Student: The target is ribosome-binding factor A: MTMPTKSFHRTDRVSAQVRRDLGTIVHAAVRDHGLPSVSVSDVEISRDLAHAKVFVTALQQERSAEAVKGLKEIAGQLRTQLARAMKLRHVPELHFHYDDSVDRGERIDNLLRDLDDIGPEAAPDAQDAEPR

The starting minibinder is: NRLLIMLIKITYKYYDFRIQQPYYEYLDNGGSDPEKYREEVRDIDIQYADSLRRLIRFFERNQ

Structure prediction before any mutation:
């Protein structure tokens, strides 16, 4: 791991560990179950460590609902694999959600590439970053 | 200033998504081409650094 982290809290450290281990587990699982490829973008774990929200992004955005549905169906199996990887008796229940913030990041990155063509007169629309 | 910070965070989420792809491709190929992996990571790192520079430059121009 080469990324700087702010793991000053026990929950933050567990979230980082879970995200790393789940990334590998989910990658293998979607291949094994014929599901669309996804990446784990974030994990949020409750303070009592009982539940984890797992945010995923599909490589093919149009297949994101299929991927999330498939991951939900095998969540118990994935939880068991996570427990083995972390060498823990108990790990959080896994709740999968689609992460559309990556899609917004792609749109912002495309706009940044076009700045020389657009110029200072065209301001980016920051309000697009908050829809829900 | 708060808008800039928010856009930096969103730009990082896209980068983090992109940087995972060459790693999993490398594992899927049994680790057979580490130079391709390193080159793809380098290209993504360069693009991310460029994205951050463009974002900061945009805010400096529009102060």
């Amino acid at each position: 791991m080469t990324m700087p982290t702010k793991s000053f809290h026990r929950t933050d450290r567990v979230s980082a560990q879970v995200r790393r281990d789940l990334g590998t587990i989910v990658h293998a699982a979607v291949r094994d179950h014929g599901l669309p490829s996804v990446s784990v973008s974030d994990v949020e774990i409750s303070r009592d460590l009982a539940h984890a929200k797992v945010f995923v992004t599909a490589l093919q955005q149009e297949r994101s609902a299929e991927a999330v549905k498939g991951l939900k169906e095998i969540a118990g199996q994935l939880r068991t694999q996570l427990a083995r990887a972390m060498k823990l008796r108990h790990v959080p229940e896994l709740h999968f959600h689609y992460d559309d913030s990556v899609d917004r990041g792609e749109r912002i990155d495309n706009l940044l590439r076009d700045l020389d063509d657009i110029g200072p007169e065209a301001a980016p629309d920051a309000q697009d970053a908050e829809p829900r | 200033n708060r808008l800039l910070i928010m856009l930096i965070k969103i730009t990082y989420k896209y980068y983090d998504f992109r940087i995972q792809q060459p790693y999993y491709e490398y594992l899927d190929n049994g680790g057979s081409d580490p130079e391709k992996y390193r080159e793809e990571v380098r290209d993504i790192d360069i693009q991310y650094a460029d994205s951050l520079r463009r974002l900061i430059r945009f805010f400096e121009r529009n102060q």

How does it sit on the target?

Tutor: Nothing here comes from an assay; structures and effects on binding are all computed. The binder's first helix carries much of the interface. Its L7, I10 and Y14 lie along the target helix spanning R104 to D109, F17 rests on target S39, T57, L59 and V102, and Y24 meets target G23 and H27. Binder K13, D16 and D28 pair with target D99, R19 and R31, respectively. From the second helix, D50 forms a salt bridge with target R113, while L55 and F58 cover target L112 and L115.

Student: For the first round, is binding tighter, looser or the same with D50→E?

Tutor: Far looser, by prediction. Aspartate pairs with target R113, whereas the glutamate variant cannot be placed reliably on the target. The charge is the same, so the extra methylene may spoil the fit, though that is only an inference. The starting design remains the parent sequence.

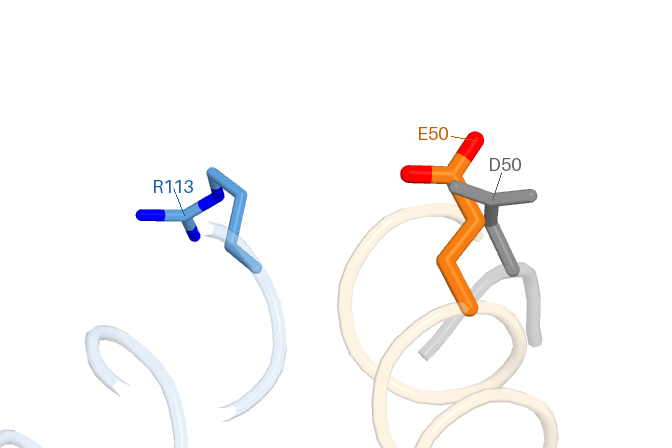
D50→E beside target R113, with the old side chain gray, the new one orange and target residues blue. In every panel, a dashed line is a polar contact in that particular model; a bond that most other predictions lack is treated as absent in the text.

Student: Should I prioritize N62→L when choosing binders to make?

Tutor: There is no particular reason to; predicted binding is about unchanged. At this end of the second helix, neither side chain holds a steady contact. The binder shifts, bringing its Y15 to target D109 and its R57 to target D116, without evident benefit. The change is not kept.

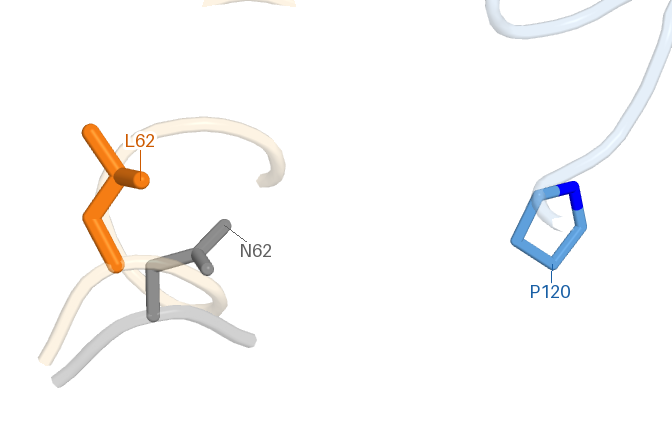
N62→L, shown with target P120.

Student: How does L7→G alter the interaction?

Tutor: The modelled interaction is diminished. Leucine rests against target I108, and glycine loses that contact as the binder shifts. New contacts from binder Y24 and R57 apparently cannot compensate. Glycine may also destabilize the first helix, and L7 stays.

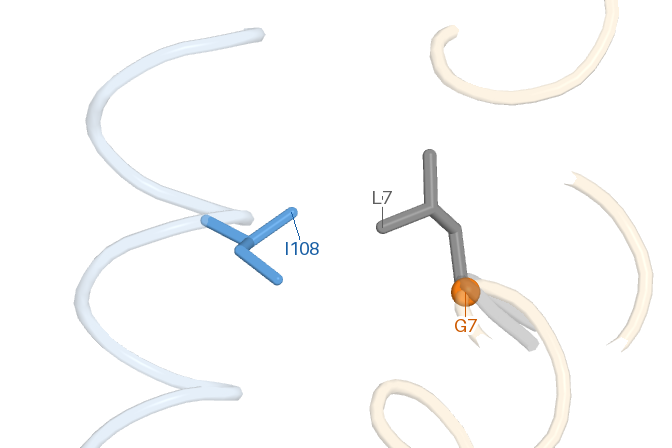
L7→G, shown with target I108.

Student: Is T11→I predicted to be the better binder?

Tutor: Yes, predicted better. On the first helix, threonine only grazes target I108, while isoleucine settles against I108 and D109. The binder also moves, gaining hydrogen bonds from K13 to target S101 and from Y15 to target D109. A larger nonpolar side chain plausibly suits the greasy surface of target I108. This becomes the parent sequence.

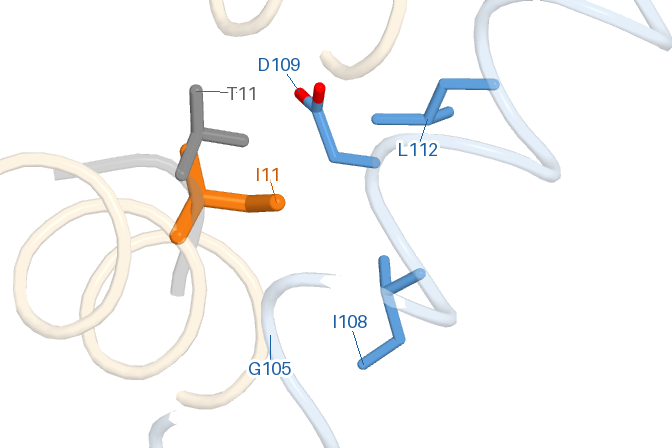
T11→I among target G105, I108, D109 and L112.

Student: What would you expect from Y14→K?

Tutor: Weaker binding, likely. The tyrosine lies across target G105, E106 and D109. Lysine still touches the first two and forms salt bridges with both acids, but the binder shifts and loses the hydrogen bonds just gained by K13 and Y15. Charge pairing seems a poor replacement for a broad ring over the surface that a glycine leaves open. Y14 stays.

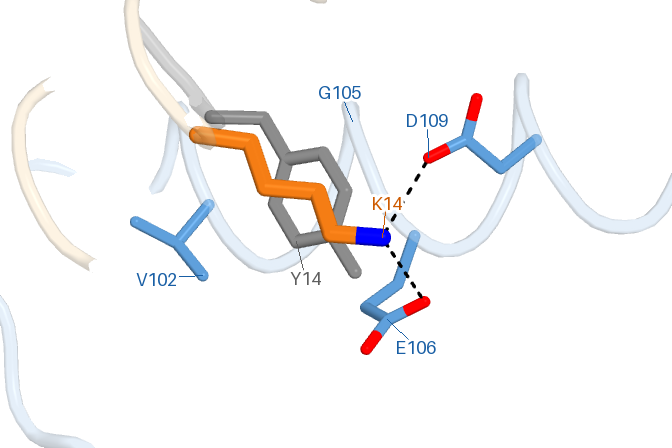
Y14→K with target V102, G105, E106 and D109.

Student: What is the verdict on F17→Y?

Tutor: About the same predicted binding. Both rings reach from the first helix to target S39, T57, L59 and V102, and tyrosine adds A58. The site appears to tolerate the hydroxyl without rewarding it, so the parent sequence keeps F17.

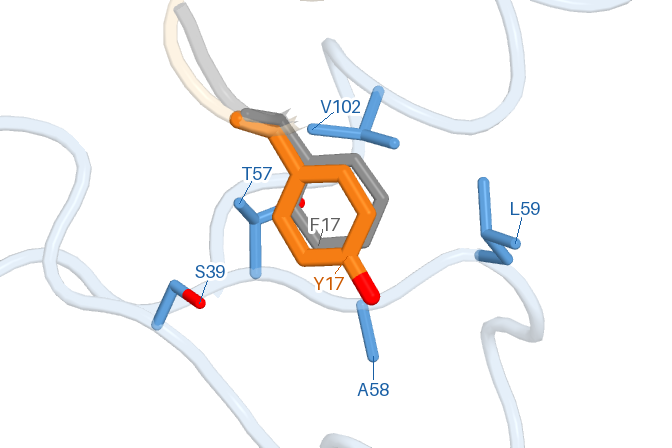
F17→Y with target S39, T57, A58, L59 and V102.

Student: Does D45→F deserve priority?

Tutor: Not especially; computed binding hardly differs. Neither residue at this second-helix position makes a lasting target contact in this round, so the ring presumably has little to bury itself against. It is not carried forward.

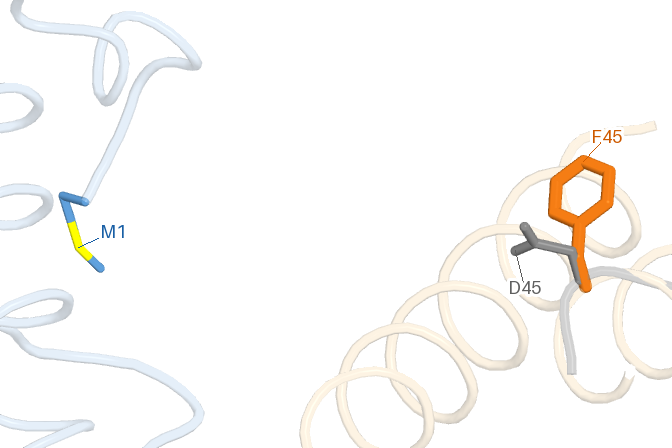
D45→F, shown with target M1.

Student: What does Y48→E do to the interaction?

Tutor: It is predicted to weaken it. The binder shifts, but neither residue has a steady target contact in this comparison, so the contacts do not explain the loss. The second helix keeps Y48.

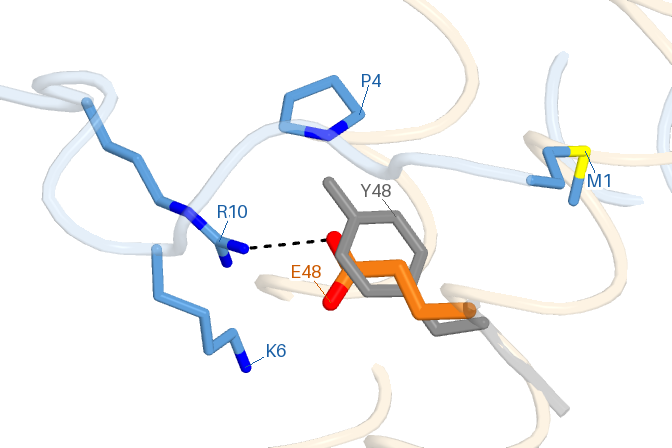
Y48→E with target M1, P4, K6 and R10.

Student: Does K13→Q come out as the better binder?

Tutor: No, predicted worse. Lysine forms a salt bridge with target D99 and a hydrogen bond with S101; neutral glutamine merely brushes S101. Binder Y24 also loses its hydrogen bond as the pose changes. The positive charge probably helps anchor the first helix, and K13 stays.

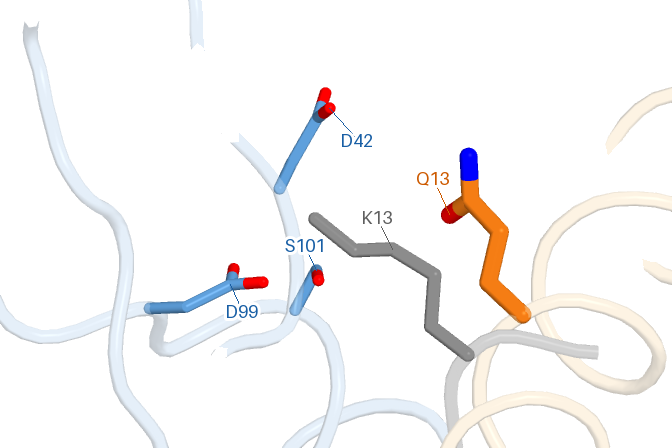
K13→Q with target D42, D99 and S101.

Student: What should I expect if Y24→S is applied?

Tutor: Expect weaker binding. Tyrosine lies against target G23 and H27 and hydrogen-bonds to the G23 backbone. Serine offers a hydrogen bond to H27 instead, but the packing goes, as does the bond from binder Q21 to target S39. It seems too small to fill the site and is dropped.

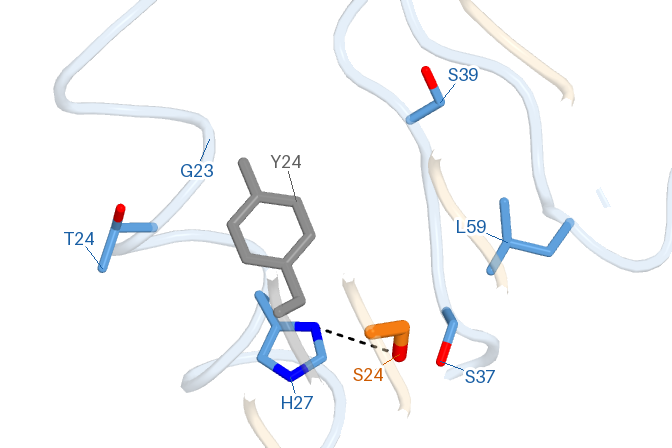
Y24→S with target G23, T24, H27 and S39.

Student: Tighter, looser or the same with Y14→R?

Tutor: Much looser, in the prediction. Arginine keeps tyrosine's contacts with target G105 and E106, reaches V102 and forms a salt bridge with D109. Yet the binder shifts, and its K13 and Y15 lose hydrogen bonds, as happens with lysine. Gains at binder F58 and R61 do not rescue it, which again suggests that the ring matters more than charge. The parent sequence stands.

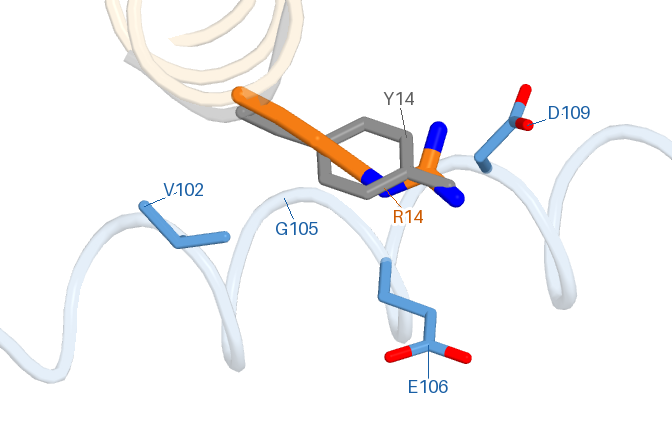
Y14→R with target V102, G105, E106 and D109.

Student: Should Y14→I be high on my list?

Tutor: No, move it well down; predicted binding falls sharply. Where tyrosine covers target G105, E106 and D109, isoleucine yields no dependable bound arrangement to inspect. Hydrophobicity alone is apparently insufficient, and tyrosine's flat shape may be what all three replacements lack. Y14 is retained.

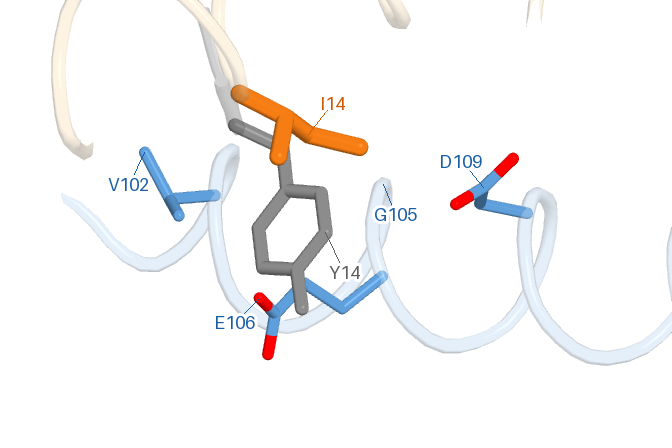
Y14→I with target V102, G105, E106 and D109.

Student: How does Q20→G affect the interaction?

Tutor: The computed interaction is diminished. Glutamine hydrogen-bonds to the backbone of target V40, in a strand, and glycine has nothing to reach it with. Binder K13 and Y24 lose hydrogen bonds too. Both the missing link and a more flexible first helix could contribute, and Q20 stays.

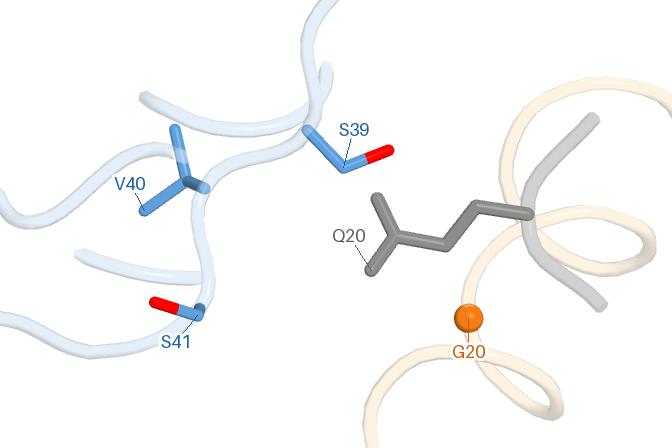
Q20→G with target S39, V40 and S41.

Student: Is Y24→Q predicted to beat the parent sequence?

Tutor: No, it is predicted far worse. Glutamine only skims target H27, S39 and V40, replacing neither the ring's packing nor its bond to the G23 backbone. The salt bridge from binder R57 to target D116 also disappears. As with serine, polarity without the ring seems inadequate, so Y24 remains.

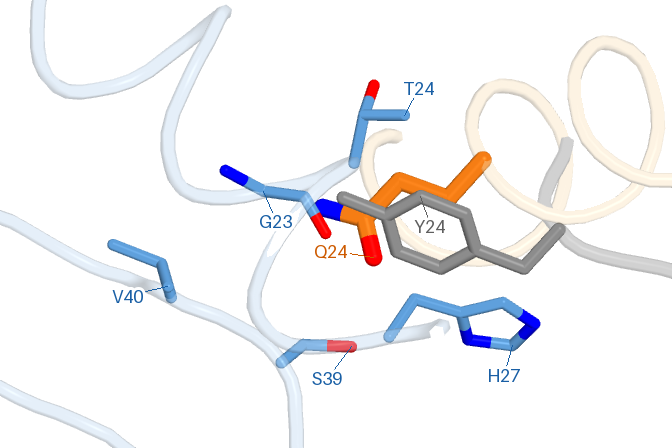
Y24→Q with target G23, T24, H27, S39 and V40.

Student: What would you anticipate from R53→Q?

Tutor: Expect roughly unchanged binding. This second-helix arginine has only a glancing contact with target D116, and glutamine has no steady one. Binder R57 loses its salt bridge to D116 as well, suggesting that this pairing contributes little. The change is not adopted.

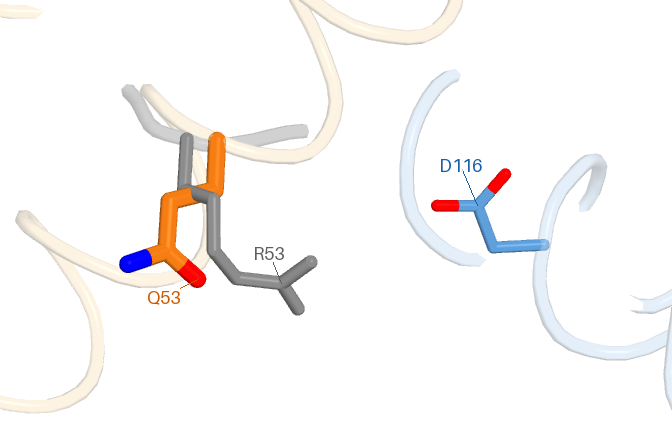
R53→Q, shown with target D116.

Student: And your verdict on I10→Y?

Tutor: Tighter, as modelled. In the parent sequence, isoleucine leans only on target I108. Tyrosine keeps that contact, spreads onto S101 and R104, and hydrogen-bonds to R104. Its reach and polar tip seem to outweigh the contacts lost between binder I11 and target D109, binder K13 and target S101, and the salt bridge from binder R54 to target D116. The change is kept.

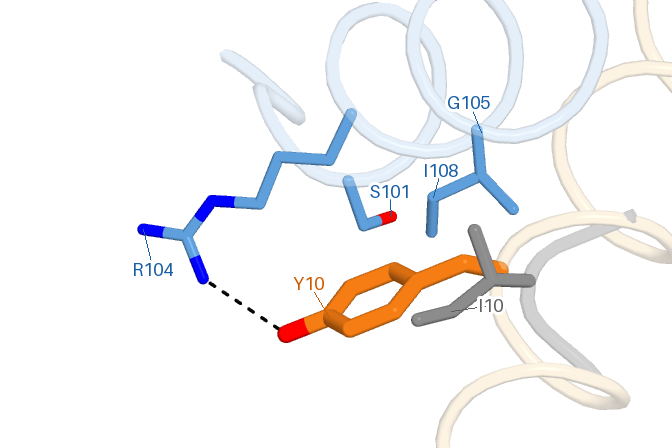
I10→Y with target S101, R104, G105 and I108.

Student: Which design is best overall?

Tutor: The one carrying I10→Y + T11→I, which is predicted to bind far better than the start and has a confidently modelled interface. Its sequence is: NRLLIMLIKYIYKYYDFRIQQPYYEYLDNGGSDPEKYREEVRDIDIQYADSLRRLIRFFERNQ

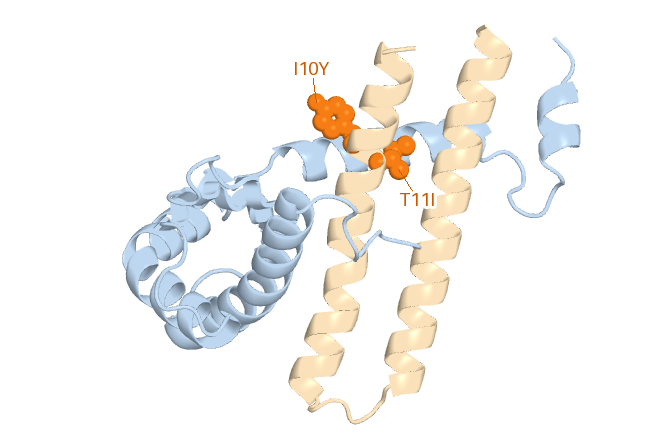
The final complex, with the target pale blue, the binder pale orange and the side chains from I10→Y + T11→I as orange spheres.

Student: So what does this target want from a binder?

Tutor: The predictions favor broad coverage of the target helix around G105 and I108: nonpolar side chains at binder positions 7 and 11, and tyrosines at 10 and 14. Further along, they favor phenylalanine or tyrosine at 17 and tyrosine at 24, against target G23 and H27. The polar anchors to preserve are binder K13 for target D99, binder Q20 for the target V40 backbone, and the short acid D50 for target R113. Binder Y48 is also preferred to glutamate, for unclear reasons, although it does touch target M1 in the final complex.

They disfavor glycine at 7 or 20, lengthening the acid at 50, and giving up the rings at 14 or 24, even in exchange for a salt bridge or hydrogen bond. The changes tried at 45, 53 and 62, where the original side chains have little target contact in those rounds, bring no predicted gain.